Designing a minibinder against a TNase-like protein from Chloroflexota

How does a small protein grip a surface where acidic and basic side chains lie among a few nonpolar patches? Charged groups give up water when they are buried, so they need suitable partners, while nonpolar groups need a matching shape. This is the problem posed by our target, a TNase-like domain-containing protein from Chloroflexota, at a site made largely of loops. All the complexes here are computed models, and the binding outcomes are predictions drawn from them, not measurements.

Target sequence: MTMRYALIVLLLSLLACHSGESRVLTSEPCQTTLCCTACRPVTVGKTIDGDTIDSNEGRIRLFGIDAPEIGEPCYGEAKTELRKLSGNRIRVEEGPRSTDNFQRLLYYAYTESGESIDEHLIAKGLAEAWRRDGQHKDHLISVQKLSLRSEKGCLWK

Starting binder, 64 residues: VPPFLKKDSPAWYRARRRLRRRQAAERGEPDPDHPGLDPSDYDADDLYNPDFTAEQIDEFARSL

A model of the two together, with the target as the first chain:
Amino acid sequence: MTMRYALIVLLLSLLACHSGESRVLTSEPCQTTLCCTACRPVTVGKTIDGDTIDSNEGRIRLFGIDAPEIGEPCYGEAKTELRKLSGNRIRVEEGPRSTDNFQRLLYYAYTESGESIDEHLIAKGLAEAWRRDGQHKDHLISVQKLSLRSEKGCLWK
Amino acid sequence: VPPFLKKDSPAWYRARRRLRRRQAAERGEPDPDHPGLDPSDYDADDLYNPDFTAEQIDEFARSL
Repeated sequence: MTMRYALIVLLLSLLACHSGESRVLTSEPCQTTLCCTACRPVTVGKTIDGDTIDSNEGRIRLFGIDAPEIGEPCYGEAKTELRKLSGNRIRVEEGPRSTDNFQRLLYYAYTESGESIDEHLIAKGLAEAWRRDGQHKDHLISVQKLSLRSEKGCLWK
Repeated sequence: VPPFLKKDSPAWYRARRRLRRRQAAERGEPDPDHPGLDPSDYDADDLYNPDFTAEQIDEFARSL
């Protein structure tokens, strides 16, 4: 149900946006609810901490999260997990701002397969959701609420 | 240290981050962790998220 409604919605959305189908039409399985297999790839290198990684375009700050800083508990765990998820390439999605005052690139980050890195780190209790703004803030806040209730992650102990 | 926190625990540092953000907003200064944010755009949800109430952050501040 119902090819007619899908076609009508598709025709009407030509005036507004075609983005509503991207998650349903992904060609590879995503293991998180937040997914972007079509997001632009970027080559990454050194992991600085749990929300900051160097890339061929500059230093990327993950927009959707706040991770522990050096000297804080869980810093090493968060950094290690970001390194593991990132490998050599990630996919990036722009949020409401492109850079911060330190000229870091502000992106939501995804694995090469399209799974949200921001969401994964929150779910594991290694980062907090950024609550101020961004197109995914409500989803990431929901992930944090579930993770916090589990009390399993480093940040929730 | 307030009774809802253990000093130097992850929760203690999360409370400290909330307090620093609140102080920066009160002074009209950039957020110390995200200096590209406009402090005039903060609201109570930005300052206290569901882990802490305003009263808990007040208690934390008094314990420092």

The binder meets the target with its first helix and a long loop. Each variant is made from and compared with the parent, meaning the best design so far. Of the residues named below, those numbered up to 53 are the binder's, and those from 61 upward are the target's.

We begin with P50E and D51R in the binder's loop. P50 rests on the target's R131, while D51 touches L148 and lies near the like charge of E128. The variant performs about level with the parent in silico and is not kept. E50 lies against K145, and R51 touches L148 and W156 and hydrogen-bonds to the backbone of L155 and W156. The binder's R14 loses its own contacts with those last two residues, so gains and losses may cancel.

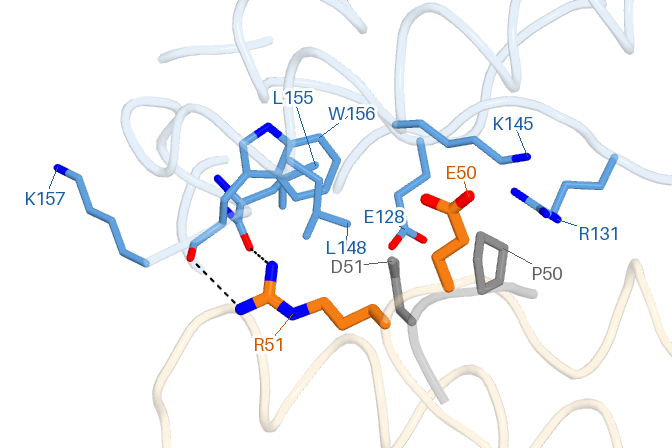
P50E and D51R near the target's E128, K145, L155 and W156, with old side chains gray, new ones orange and target residues blue. Here and below, any dashes link polar atoms that lie close in one sampled model; the discussion ignores those that don't recur across predictions.

Next come the loop edits H34E and N49E. H34 hydrogen-bonds to the target's D66 and leans on W130, whereas N49 only grazes E128, R131 and Q144. By the model, this variant is less likely to bind. Its placement is too uncertain to read contacts from. A glutamate beside D66 could be repelled, but neither edit can be singled out.

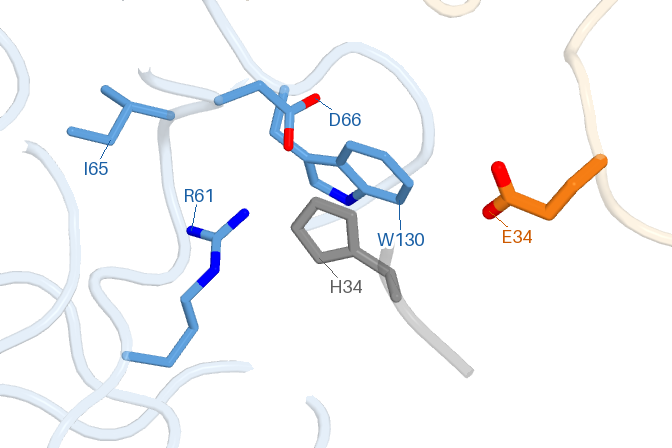
H34E, with the variant laid onto the parent's pose, near the target's R61, D66 and W130.

L37D and D41L exchange a nonpolar and an acidic residue in the loop. L37 lies on the target's W130, and the backbone of D41 hydrogen-bonds to R132. The pair outperforms the parent in silico, and both edits are carried forward. D37 still touches W130 and adds a salt bridge to R132, L41 meets D133, and the binder's H34 gains a hydrogen bond to the backbone of F63. The acid may be better placed at 37, though the edits share the credit.

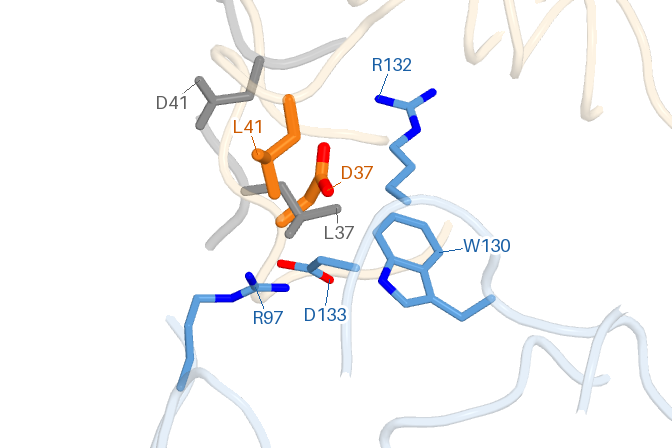
L37D and D41L beside the target's W130, R132 and D133.

D46E lengthens a loop aspartate that lies against the target's R132 and forms a salt bridge with it. Predicted binding is essentially unchanged, so the parent stays. E46 keeps the bridge, but the binder's D37 loses its own to the same arginine. The extra reach seems to offer no net gain.

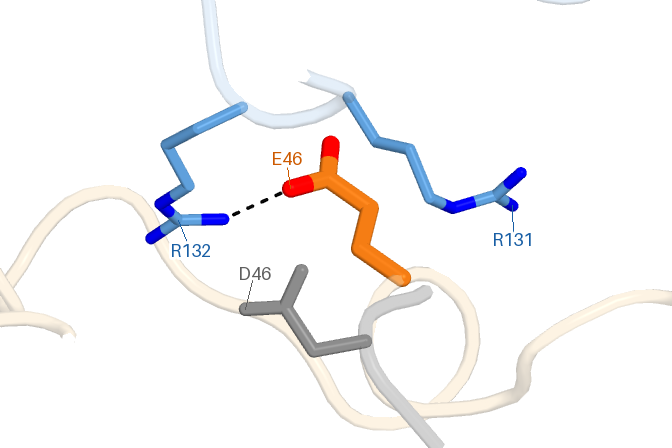
D46E with the target's R131 and R132.

Now P10V, in the first helix, is combined with P50E. P10 sits on the target's P73, C74 and L155, and in this parent P50 touches K145. The variant is far more likely to bind, by the model, and becomes the parent. V10 keeps the proline's partners and also reaches K157, while E50 forms a salt bridge with R131. Branched valine plausibly suits the nonpolar patch, and glutamate its basic neighbors. Their shares are unknown, and P50E brought no net gain when paired with D51R.

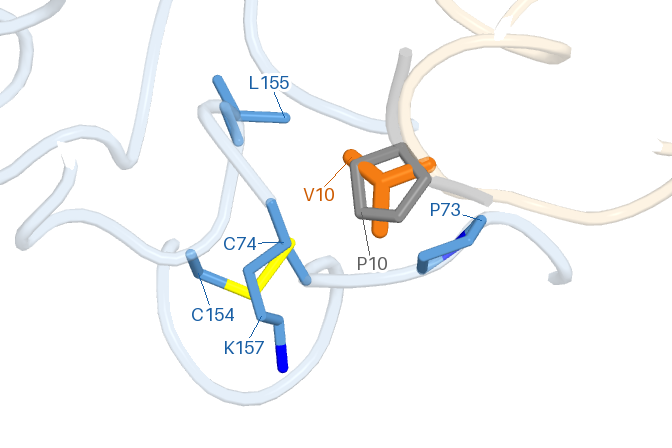
P10V against the target's P73, C74, L155 and K157.

N49D changes a loop asparagine that only brushes the target's R131. This single edit outperforms the parent in silico and is retained. D49 now rests against R131. Since the two side chains are nearly the same size, attraction to the arginine is the likely benefit, although no salt bridge is seen.

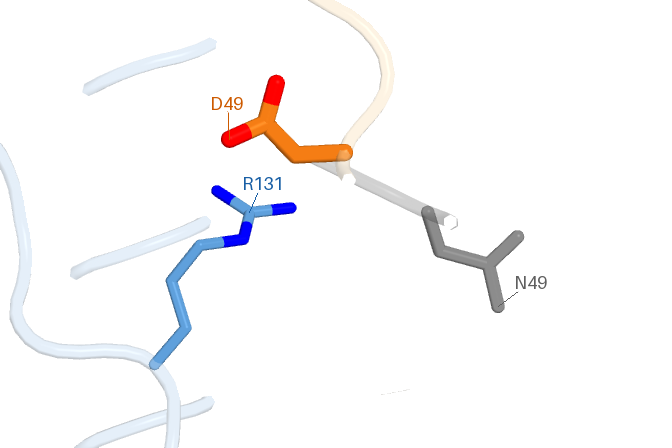
N49D next to the target's R131.

Consider H34N with G36V. The loop's H34 now nestles among the target's R61, F63, D66 and W130 and hydrogen-bonds to the F63 backbone, while the backbone of G36 bonds to R97. In silico, the variant underperforms by a wide margin. N34 retains only W130, and V36 touches R97 and W130 without the hydrogen bond. The binder's D31, P35 and D37 also lose contacts, suggesting that this whole stretch fits less closely.

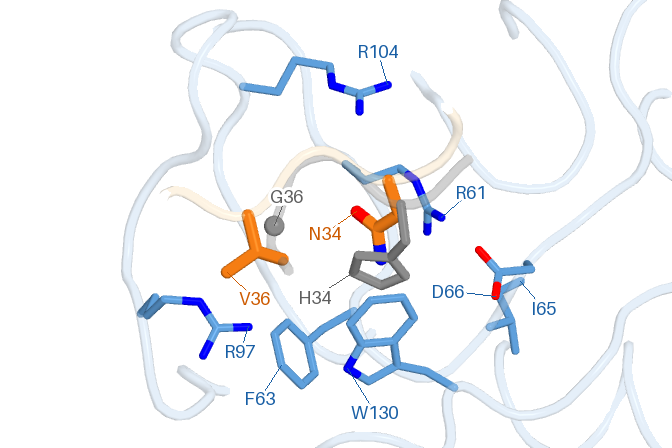
H34N and G36V among the target's R61, F63, D66, R97 and W130.

Another variant pairs G36V with D51R. G36 makes its backbone bond to the target's R97, and D51, still near E128, hydrogen-bonds to Q144. The model rates the result less likely to bind. V36 contacts R97 and D100, and R51 touches L148 and bonds to the W156 backbone. Both original hydrogen bonds are gone, which may outweigh any relief of repulsion from E128.

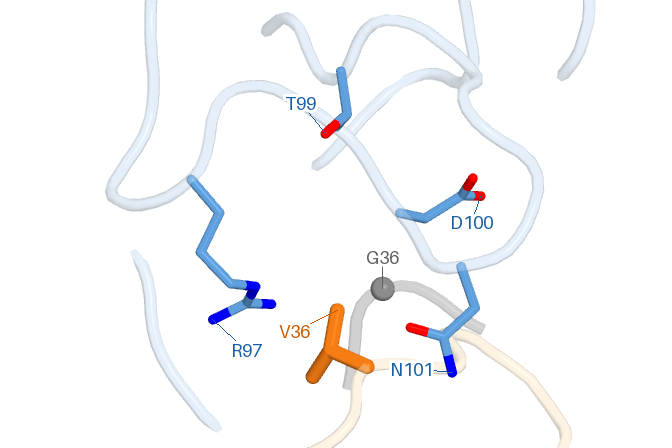
G36V near the target's R97 and D100, with the parent laid onto the variant's pose.

V10A and H34N shrink two side chains. V10 covers the target's P73, C74 and L155, and H34 touches R61, F63, D66 and W130. Together the edits underperform in silico. A10 reaches only L155 and N34 only W130, so lost packing at either site could be responsible.

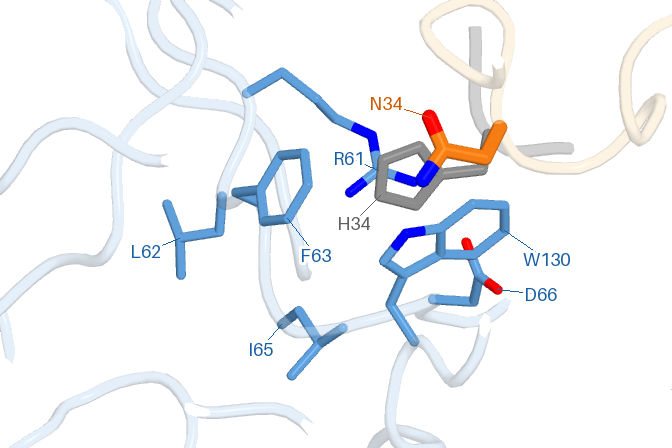
H34N with the target's R61, F63, D66 and W130.

G36V is then made alone, replacing the glycine whose backbone bonds to the target's R97. This variant is less likely to bind than the parent, by the model. Valine touches R97 but loses the bond, and the binder's H34 and D37 come away from R61 and W130, respectively. Glycine may allow a backbone shape that valine resists. The drop was larger with H34N added, which suggests that the histidine matters too.

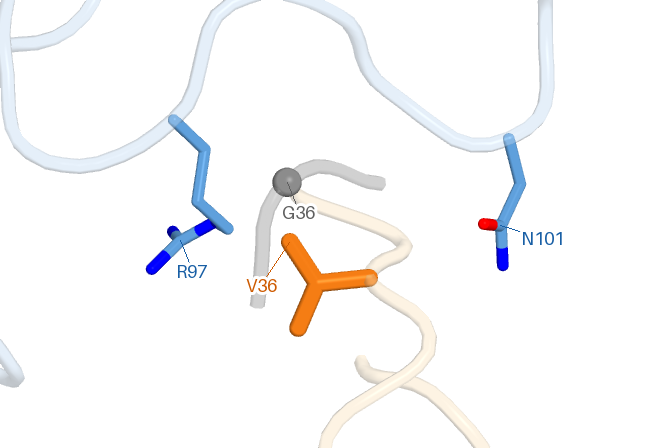
G36V beside the target's R97 and N101, with the parent laid onto the variant's pose.

H34N and D51R are next combined. In the parent, H34 bonds to the target's F63 backbone and D51 to Q144. The variant underperforms heavily in silico. R51 forms a salt bridge with E128, bonds to the L155 backbone and touches W156, but N34 again holds only W130, and the binder's R14 loses W156. An attractive new charge pair apparently cannot repay these losses.

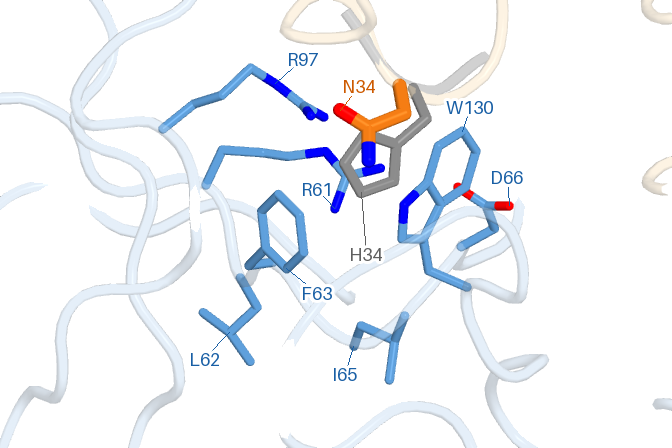
H34N amid the target's R61, F63, D66, R97 and W130.

D51R is also paired with T53S. D51 has its hydrogen bond to the target's Q144, while the loop residue T53 makes no lasting contact. By the model, the variant is less likely to bind. R51 bonds to the L155 backbone in place of Q144, and S53 finds no steady partner. The arginine is the likelier cause, though serine could affect the loop itself.

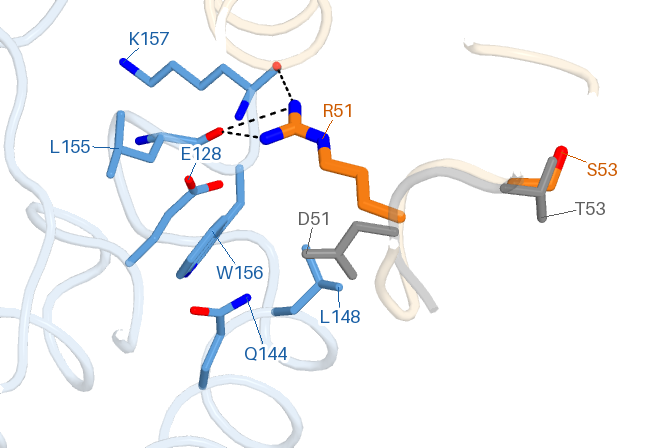
D51R and T53S with the target's E128, Q144 and L155.

In A44L with D51R, the Q144-bonded aspartate changes alongside a loop alanine that has no stable target contact. This variant is much less likely to bind, by the model. R51 bonds to the backbone of the target's W156 and K157, and L44 gains no steady contact. Losing Q144 may contribute, but the contacts do not explain the size of the drop.

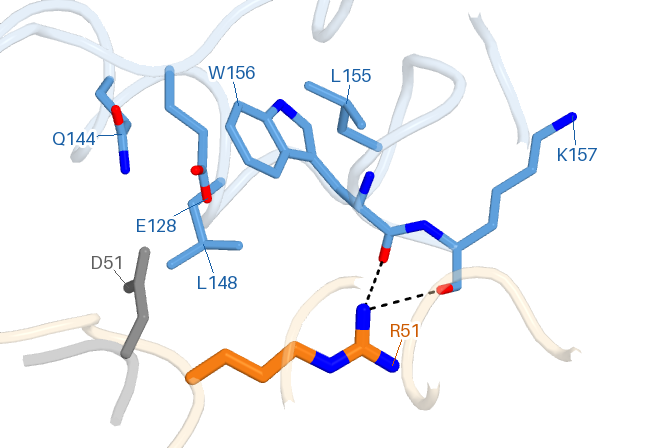
D51R near the target's Q144, W156 and K157.

R21T and Y42D alter two neighbors of the target's R132. R21, in the first helix, just skims it, while the loop's Y42 lies against it. In silico, the pair greatly underperforms the parent. T21 has no lasting contact, D42 scarcely reaches R132, and the binder's H34 loses R61 and its bond to F63. A negative charge may be a poor substitute for an aromatic ring against this arginine, though R21T could matter as much.

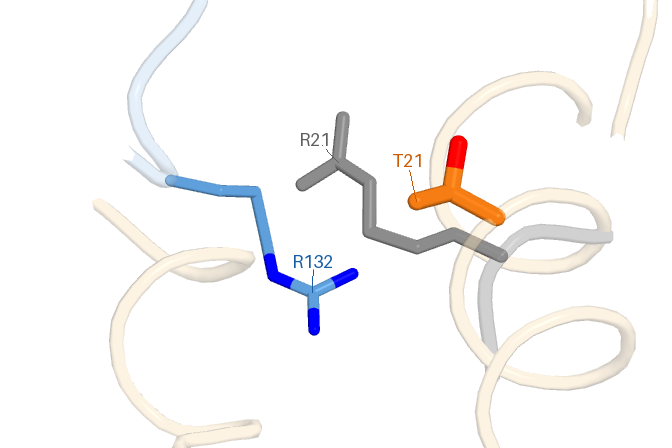
R21T and the target's R132.

V10A and R27G both fall in the first helix. V10 sits on the target's P73, C74 and L155, and R27 has no steady partner on the target. The model finds this variant far less likely to bind. A10 keeps only L155, G27 makes no lasting contact, and several loop contacts rearrange. Alanine probably underfills the patch, and glycine may loosen the helix.

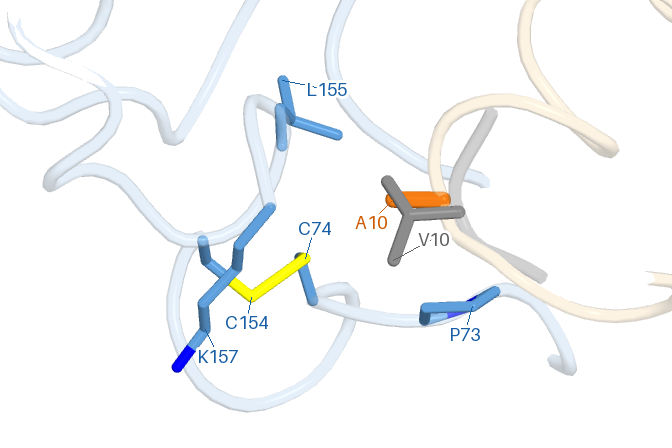
V10A facing the target's P73, C74 and L155.

G36Q puts a long polar side chain where glycine's backbone bonds to the target's R97. The variant underperforms sharply in silico. Like valine, glutamine touches R97 without making the hydrogen bond, and the binder's P35 loses D100. That two such different side chains both do harm suggests a need for glycine's small size or flexibility.

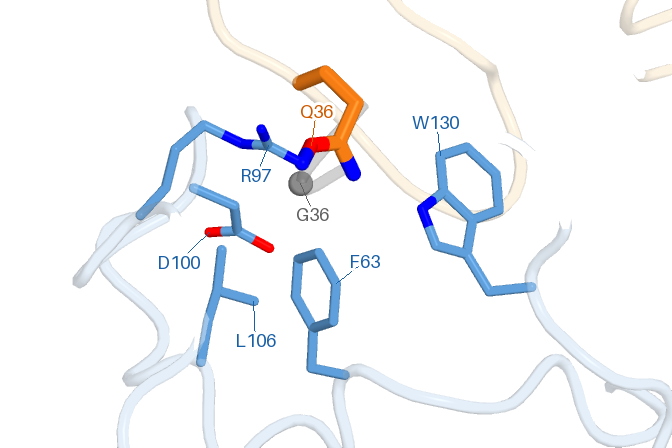
G36Q with the target's R97, D100 and W130.

Take L41V with E50Y, both in the loop. L41 touches the target's D133, and E50 forms salt bridges with R131 and K145. By the model, binding is far less likely. V41 hardly reaches R97 and D133, while Y50 lies against R131, I141 and K145. Tyrosine's packing probably cannot replace the charge pairing, although the shorter side chain at 41 may share the blame.

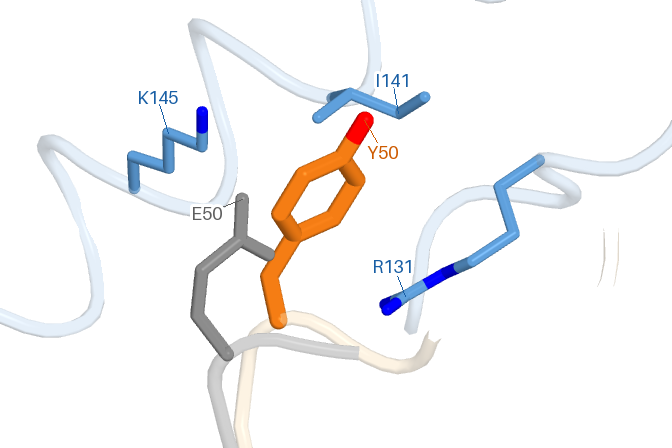
E50Y among the target's R131, I141 and K145.

V10Y and R14Y place two aromatic rings on the first helix. V10 contacts the target's P73, C74 and L155, while R14 bridges to E128 and rests on L155 and W156. The variant strongly underperforms the parent in silico, and no reliable pose emerges. Crowding at 10 and loss of the charge at 14 are plausible causes, but remain conjecture.

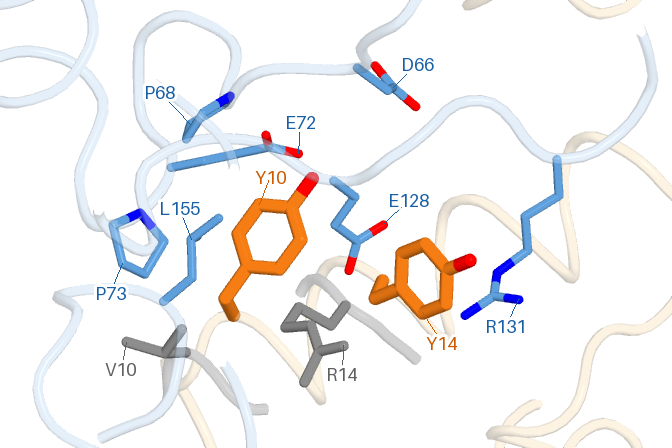
V10Y and R14Y with the target's P73, E128 and L155.

The best design overall is the parent established by N49D. It carries P10V, L37D, D41L, N49D and P50E, has a confidently predicted interface, and far outperforms the starting binder in silico.

Final sequence: VPPFLKKDSVAWYRARRRLRRRQAAERGEPDPDHPGDDPSLYDADDLYDEDFTAEQIDEFARSL

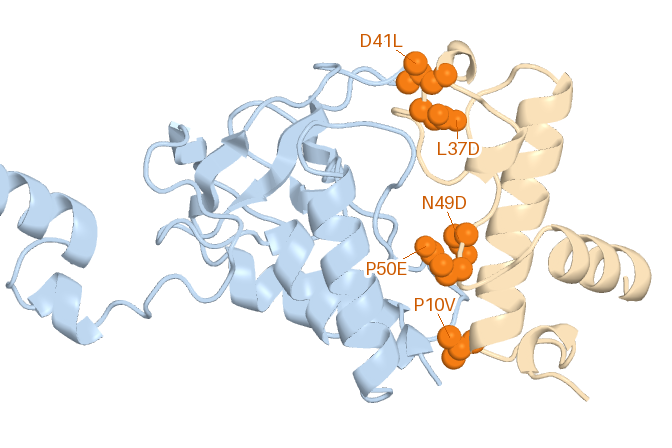
The whole final complex, with the target pale blue, the binder pale orange and side chains that differ from the start as orange spheres.

What, then, does this target want? On the binder's first helix, the predictions favor a medium-sized nonpolar residue at 10, such as valine, over the target's P73, C74 and L155. Every variant with alanine or tyrosine there loses ground, although each has a second edit. Nearby, Y13 covers E72 and P73, R14 and R18 pair with E128, and R17 pairs with E72. These contacts appear in the final model but are not tested one by one.

In the loop, the predictions favor histidine at 34, among the target's R61, F63, D66 and W130, and glycine at 36, with its backbone bonded to R97. They favor aspartate at 37 together with leucine at 41, and, less certainly, keeping tyrosine at 42 against R132. Aspartate at 49 and glutamate at 50 suit the basic region around R131 and K145, with N49D the only gain traced to a single edit.

The predictions argue against adding a side chain at 36, and against the combinations that replace H34 or remove the charge at 50. They also favor leaving aspartate at 51, bonded to the target's Q144. Despite the nearby E128, no variant with arginine there improves on its parent, so an apparent charge mismatch should be weighed against what the residue and its neighbors already contribute.